# Nanobody mutations against a YgiT-type zinc finger protein

Target, a YgiT-type zinc finger domain-containing protein: MMPFTQCPVCSGELAEKQVEKLLRGGCHTAMICVPAEVCLHCGERLYSQDIVRRFEQIRTKLQRQEVSEFQPLGQSFRVAESGLTYDHA

Starting nanobody: QVQLVESGGGLVQAGGSLRLSCGASGTIAGLHRMGWYRQASGKQRELVASITSGGTINYADSVKGRFTISRDNAKNTVYLQMNSLKPEDTAVYYCKARQIRGRLLDDYWGQGTQVTVSS

Structure prediction before any mutation:
Amino acid sequence: MMPFTQCPVCSGELAEKQVEKLLRGGCHTAMICVPAEVCLHCGERLYSQDIVRRFEQIRTKLQRQEVSEFQPLGQSFRVAESGLTYDHA
Amino acid sequence: QVQLVESGGGLVQAGGSLRLSCGASGTIAGLHRMGWYRQASGKQRELVASITSGGTINYADSVKGRFTISRDNAKNTVYLQMNSLKPEDTAVYYCKARQIRGRLLDDYWGQGTQVTVSS
């Protein structure tokens, strides 16, 4: 019997799952759901080469602000450090 | 590179049986998940059954109890025993092999074998 192939990080069992991936480019963040092999022990995610290429295509669109075809998901905020100061400044 | 060769397709009457085989060759180190997908005319390709090198099996609900996937790791061959065939099982059946290389997955597909189930 040949040894079976396991998680390359911890040798745990891999299961195929749909996962949410966040991708950043420029000022934008996008979320996409993709299949991955997910280690049930350590959570490491393995992606196919085609999915990795799709991530790079999306990152490029985000960096170029070509987001008109993406659905808005919500808002992101920057927490201002000056907003943590007291009212007596 | 991994090459996949399917065999065992054909024409069969409803209620009949077929056994598909898929042999993997080439740079086969790291093969993990192998399985069968099918595509009926005008439809999207769908999972039928998969099996990992460790023996973990998944079936589509539509084939549970009728189809059995098995694997001979020494021969790098996966089999699909298809019993109680229905006309709805008519499709091109594709073998797929998933290889783990480092932290990436490489997927390989066979050319497909036709299964036709007559009523």
């Amino acid at each position: 019997m040949m040894p079976f192939t396991q998680c390359p990080v911890c040798s745990g069992e891999l299961a195929e799952k749909q996962v949410e991936k966040l991708l950043r480019g420029g000022c934008h963040t996008a979320m996409i759901c993709v299949p991955a092999e997910v280690c049930l022990h350590c959570g490491e995610r393995l992606y196919s080469q085609d999915i990795v290429r799709r991530f790079e295509q999306i990152r490029t669109k985000l960096q170029r602000q070509e987001v008109s075809e993406f659905q808005p998901l919500g808002q992101s905020f920057r927490v201002a450090e000056s907003g943590l100061t007291y009212d007596h400044a | 590179q991994v090459q996949l060769v399917e065999s065992g397709g054909g024409l069969v009457q409803a209620g009949g049986s077929l056994r598909l085989s898929c042999g993997a060759s080439g740079t086969i180190a790291g093969l993990h998940r192998m399985g069968w997908y099918r595509q009926a005319s005008g439809k999207q390709r769908e999972l039928v059954a998969s099996i990992t090198s460790g023996g973990t099996i998944n079936y589509a609900d539509s084939v549970k109890g009728r189809f059995t996937i098995s694997r001979d790791n020494a021969k790098n061959t996966v089999y699909l025993q298809m019993n109680s065939l229905k006309p709805e099982d008519t499709a091109v059946y594709y073998c797929k092999a998933r290889q783990i290389r480092g932290r990436l997955l490489d997927d390989y597909w066979g050319q497909g074998t036709q299964v036709t189930v007559s009523s």

The site combined a loop around target Phe4 and Thr5 with strands bearing hydrophobic Leu14 and Leu46 and acidic Glu16, Glu37 and Glu44. The nanobody reached it with all three binding loops, CDR1 to CDR3.

Every structure and binding outcome here was computed, not measured. Numbering runs sequentially along each chain, and the parent sequence means the best design up to that point.

## R98K + I100W

With R98K + I100W in CDR3, predicted binding dropped sharply. Binder Arg98 had formed salt bridges with target Glu16 and Glu37, while Ile100 lay against target Thr5 and Leu46. The mutant could not be placed reliably. Lysine may have bridged two acids less well, or tryptophan may have been too bulky.

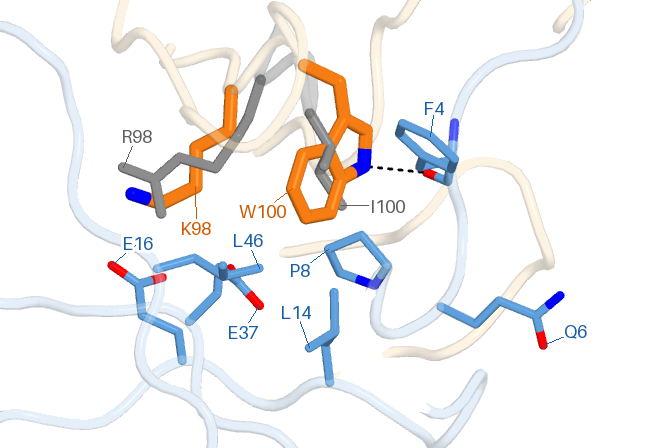
R98K and I100W near target Glu16, Glu37 and Leu46, with old side chains gray, new ones orange and target residues blue. Here and below, any dashes link polar atoms that lie close in one sampled model; the text goes by what most predictions agree on, which may be fewer bonds.

## R103Q + L105P

The R103Q + L105P mutant was expected to bind far more weakly. In CDR3, Arg103 had paired with target Glu44, and Leu105 had made backbone hydrogen bonds with target Tyr47 and Gln49. No dependable complex emerged, but glutamine lacks the charge and proline the backbone NH that such pairings use.

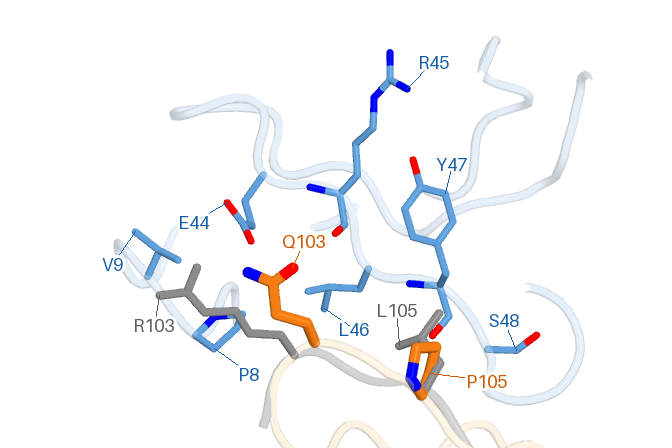
R103Q and L105P laid onto the parent pose, near target Glu44, Leu46 and Tyr47.

## T56S + L104K

T56S + L104K lowered predicted affinity. In CDR2, serine grazed target Glu13 as threonine had. In CDR3, Leu104 had brushed target Tyr47, Gln49 and Val52, whereas lysine reached only Gln49. Such faint contacts explained little.

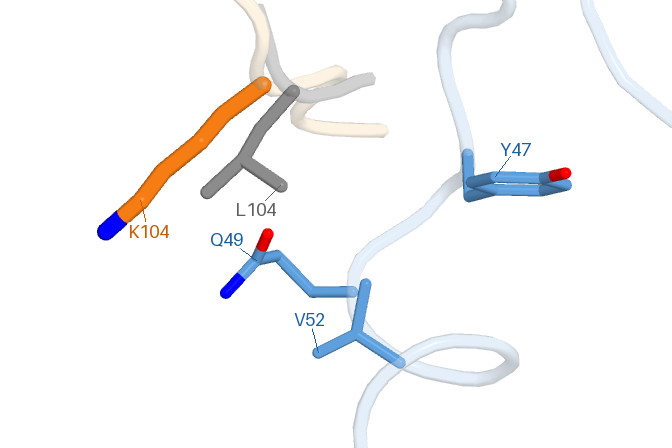
L104K beside target Tyr47, Gln49 and Val52.

## R33I + L104E

Modelled binding fell with R33I + L104E, and the binder's placement became uncertain. Isoleucine could not keep the salt bridge from CDR1 Arg33 to target Glu37. Both mutations also made the binder more negative, probably a poor match for an acidic site.

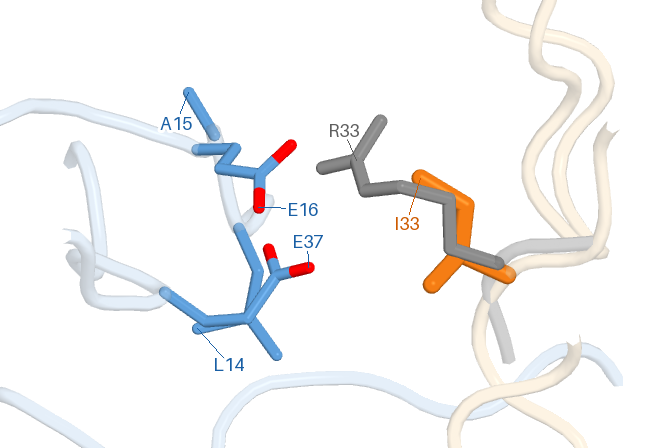
R33I laid onto the parent pose, near target Glu16 and Glu37.

## H32Y + G54K

The H32Y + G54K mutant was expected to bind more tightly and became the parent sequence. In CDR1, His32 had touched target Leu14 and hydrogen-bonded to the Thr5 backbone. The larger tyrosine bonded to the Leu14 backbone and lay against Thr5, Gln6, Leu14 and Glu37.

In CDR2, Lys54 hydrogen-bonded to target Gln6, where glycine had only skimmed Phe4. Binder Ile100 also gained a backbone bond with Phe4. Either mutation could have driven the gain.

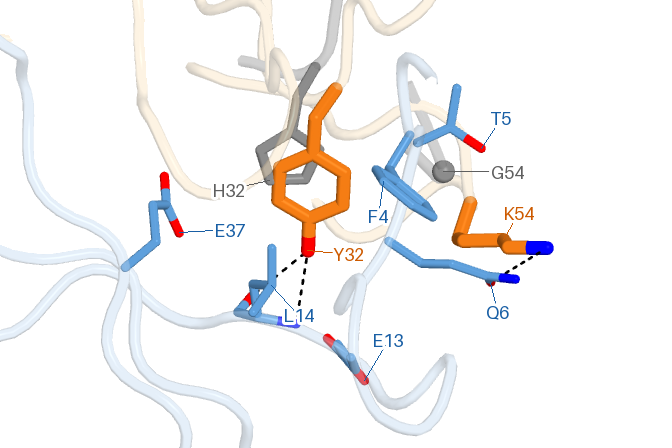
H32Y and G54K among target Thr5, Gln6, Leu14 and Glu37.

## G30E + I100V

G30E + I100V was predicted to lower affinity. Binder Glu30 pressed on target Phe4 and Thr5, which glycine had only grazed. The shorter Val100 kept target Leu46 but lost both packing and the backbone bond with Phe4, perhaps outweighing the added contact.

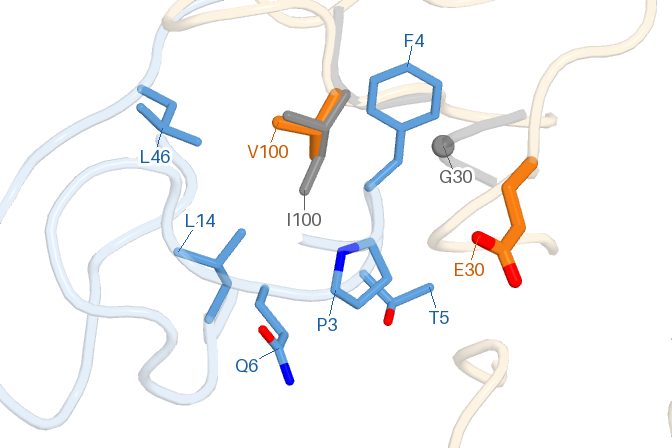
G30E and I100V near target Phe4, Thr5 and Leu46.

## Y32N + L105W

With Y32N + L105W, computed binding fell steeply. Of the tyrosine's partners, binder Asn32 retained only target Thr5. Trp105 reached further than leucine, to target Pro35 and Ile51, but binder Ile100 lost its bond to Phe4. Wider contact at one position did not ensure a better interface.

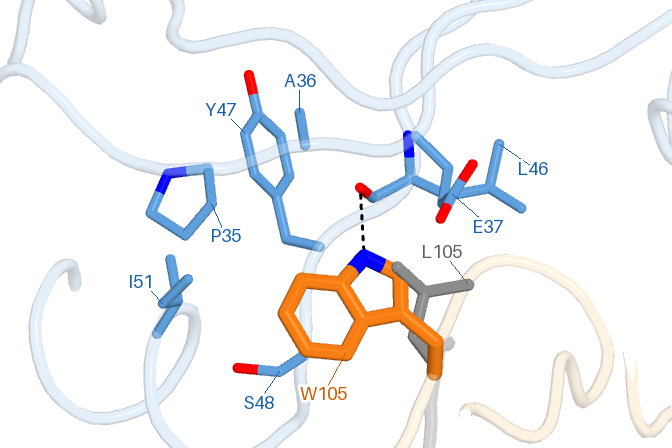
L105W against target Pro35, Leu46, Tyr47 and Ile51.

## G30R + Y32P + I100Q

The G30R + Y32P + I100Q mutant was expected to bind much more weakly and had no trustworthy pose. Besides enlarging binder position 30, it removed the ring lying on target Leu14 and made the side chain on Phe4 and Leu46 polar, plausibly undoing hydrophobic packing.

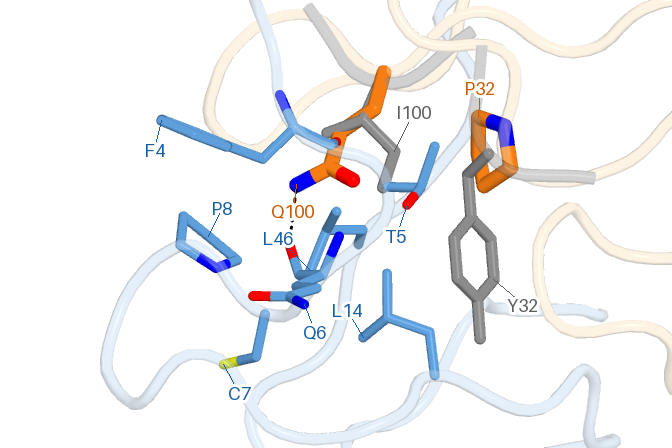
Y32P and I100Q near target Phe4, Leu14 and Leu46.

## A29S + S53I

A29S + S53I raised predicted affinity, and both were carried forward. In CDR2, Ser53 had hydrogen-bonded to the backbone of target Thr5; isoleucine packed against that residue instead. Binder Ser29 touched target Pro3 less than alanine had, while Ile100 gained target Leu14. The added nonpolar contact may have outweighed the losses.

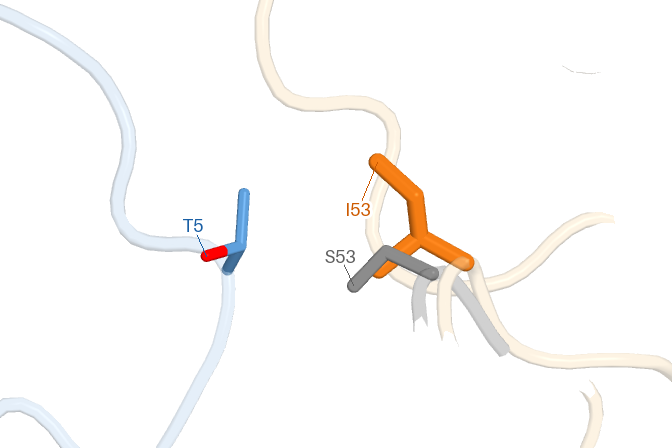
S53I beside target Thr5.

## G30A + I57T

Modelled binding held about steady with G30A + I57T, so the parent sequence stayed. Binder Ala30, like glycine, only brushed target Pro3 and Thr5, and position 57 in CDR2 made no lasting contact either way. New contacts elsewhere with target Pro3 and Glu16 brought no evident benefit.

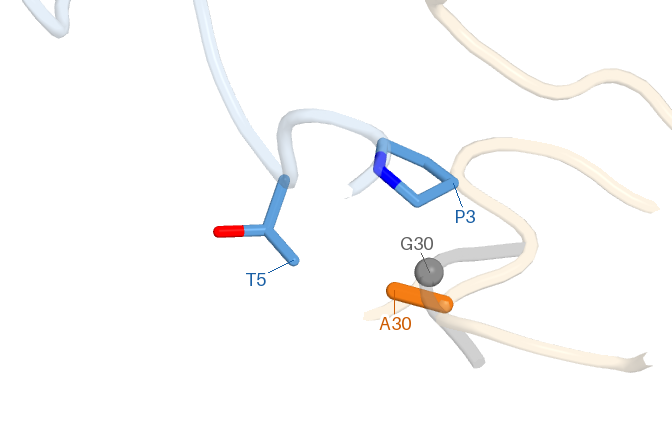
G30A beside target Pro3 and Thr5.

## G30A + L31F + D106V

The G30A + L31F + D106V mutant was expected to bind more tightly and became the parent sequence. Neither Phe31 in CDR1 nor Val106 in CDR3 touched the target steadily, though Asp106 had grazed target Gln49. Binder Ser29 and Gln99 settled against target Pro3, but they had also done so in the previous Ala30 mutant. Contacts therefore left the gain unexplained; loop shape or reduced negative charge may have mattered.

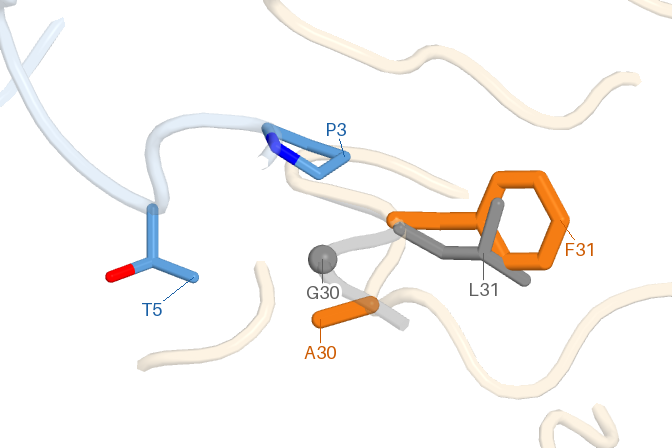
G30A and L31F with target Pro3 and Thr5.

## A30G + F31L + Y32H

A30G + F31L + Y32H, which restored three starting residues, greatly lowered predicted affinity. Binder His32 hydrogen-bonded to target Thr5 and Glu37 but lacked tyrosine's Gln6 contact and Leu14 backbone bond. Neighbouring Arg33 lost its own bond to Leu14, suggesting that these CDR1 residues worked together.

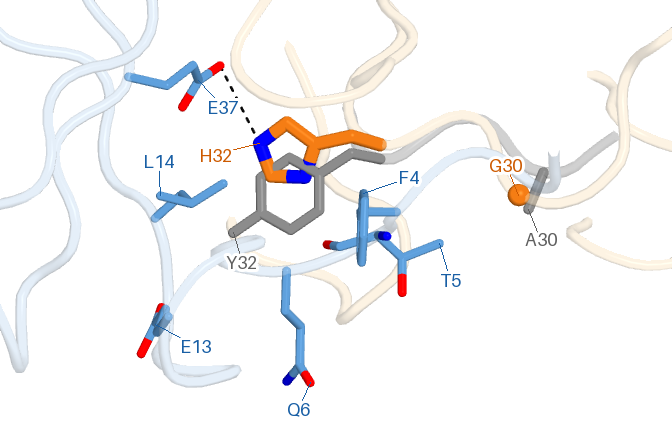
A30G and Y32H near target Thr5, Gln6, Leu14 and Glu37.

## Y32E + G102S + L105D

Computed binding plunged with Y32E + G102S + L105D, leaving no reliable pose. Binder Gly102 had made only glancing contacts, but Tyr32 and Leu105 had both rested on target Glu37. Acids there would probably repel it and forfeit hydrophobic packing.

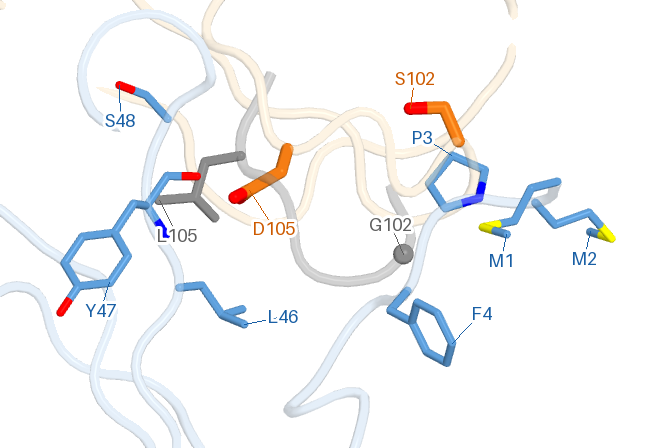
G102S and L105D laid onto the parent pose, near target Phe4, Leu46 and Tyr47.

## A30Y + R103M

The A30Y + R103M mutant was expected to bind about as tightly as the parent sequence and was not kept. Binder Met103 gave up the salt bridge to target Glu44 but lay along Pro8, Val9, Glu44 and Leu46. Tyr30 leaned more firmly than alanine on target Thr5. Packing may have compensated for the lost charge pair.

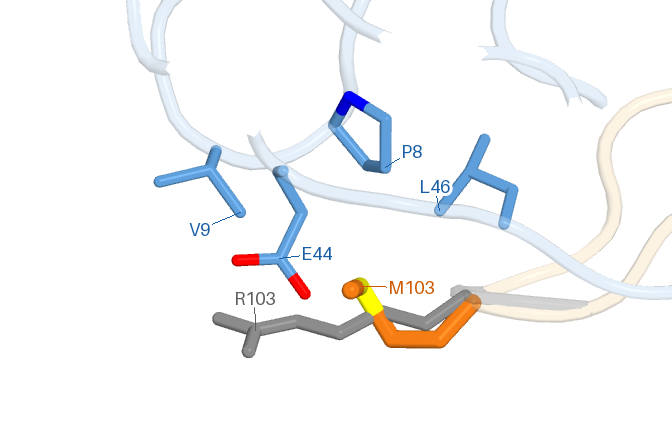
R103M among target Pro8, Val9, Glu44 and Leu46.

## T56D + L104V + L105I

T56D + L104V + L105I was predicted to cut affinity severely. Binder Thr56 had by now formed a hydrogen bond with target Glu13, and aspartate put a like charge beside that acid. Ile105 kept leucine's contacts and Val104 met target Gln49, so repulsion was a plausible cause, though it was not tested alone.

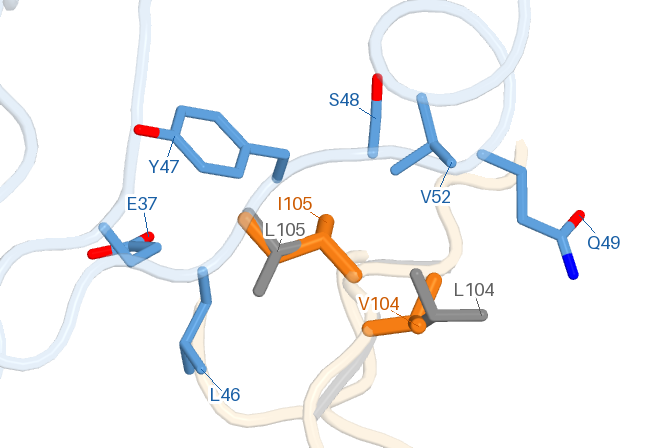
L104V and L105I near target Leu46, Tyr47 and Gln49.

## R33Y + Q99I + L104F

With R33Y + Q99I + L104F, modelled binding dropped heavily and no clear pose remained. Binder Gln99 had rested on target Pro3, and Leu104 had been peripheral. Arg33 had bridged target Glu16 and Glu37, which neutral tyrosine could not do, making it the likeliest loss.

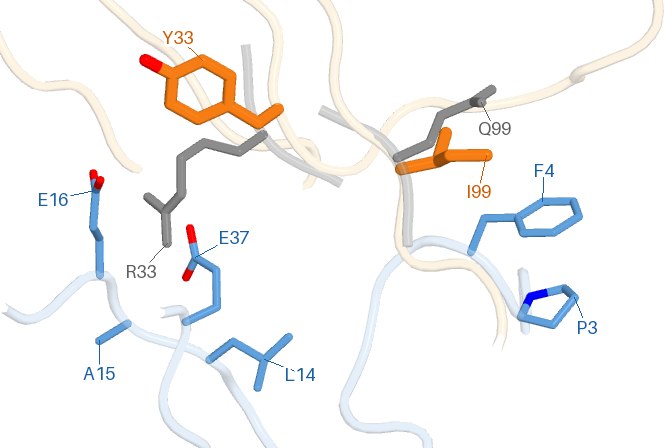
R33Y and Q99I near target Pro3, Glu16 and Glu37.

## S50L + K54P

The S50L + K54P mutant was expected to bind far less tightly. Neither new CDR2 residue held contact, whereas Ser50 had skimmed target Glu16 and Lys54 had bonded to target Gln6. Binder Tyr32 also lost Gln6, so the disturbance apparently spread, perhaps because proline reshaped the loop.

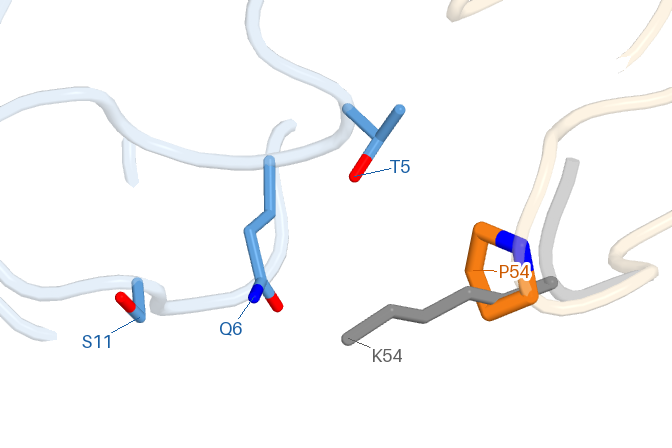
K54P near target Thr5, Gln6 and Ser11.

## R33V + S50N + I53L

R33V + S50N + I53L sharply reduced predicted affinity. Binder Asn50 still grazed target Glu16 and Leu53 still met target Thr5, but Val33 lost arginine's salt bridges and its bond to the target Leu14 backbone. This again pointed to Arg33, although it was never mutated alone.

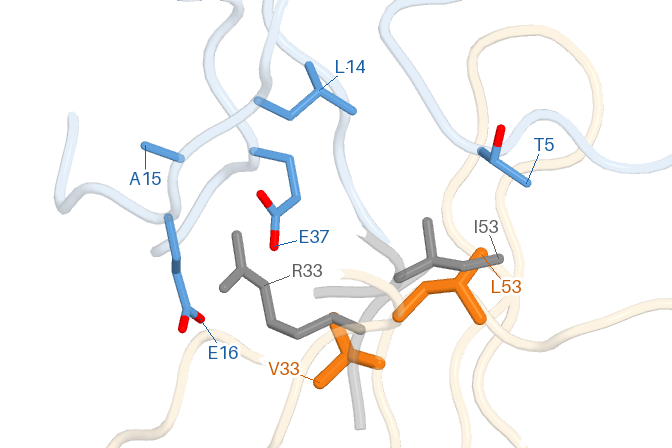
R33V and I53L near target Thr5, Leu14, Glu16 and Glu37.

## The resulting design

The best design carried A29S + G30A + L31F + H32Y + S53I + G54K + D106V. It was predicted to bind far better than the start, with a confidently modelled interface.

Its sequence: QVQLVESGGGLVQAGGSLRLSCGASGTISAFYRMGWYRQASGKQRELVASITIKGTINYADSVKGRFTISRDNAKNTVYLQMNSLKPEDTAVYYCKARQIRGRLLVDYWGQGTQVTVSS

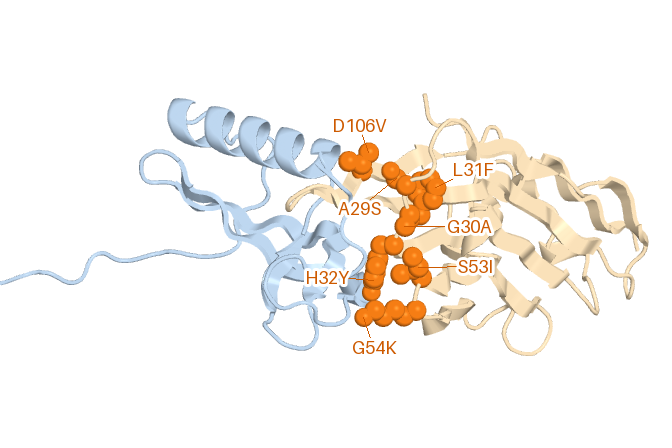
The final complex, with the target pale blue, the binder pale orange and side chains that differ from the start as orange spheres.

## What this target wants

The predictions favored arginines at binder positions 33 and 98, facing target Glu16 and Glu37. Around them, they favored tyrosine at 32 across target Thr5, Gln6 and Leu14, isoleucine at 100 against target Phe4 and Leu46, and leucine at 105, its backbone paired with target Tyr47 and Gln49. In CDR2, the preferred set was hydrophobic Ile53 with hydrogen-bonding Lys54 and Thr56. Position 103 appeared to tolerate a long nonpolar side chain in place of arginine.

The predictions disfavored mutants that replaced Arg33 or Tyr32, put acids near the target's glutamates, or placed proline at 32, 54 or 105. Because every mutant combined mutations, these preferences for individual positions remained inferences.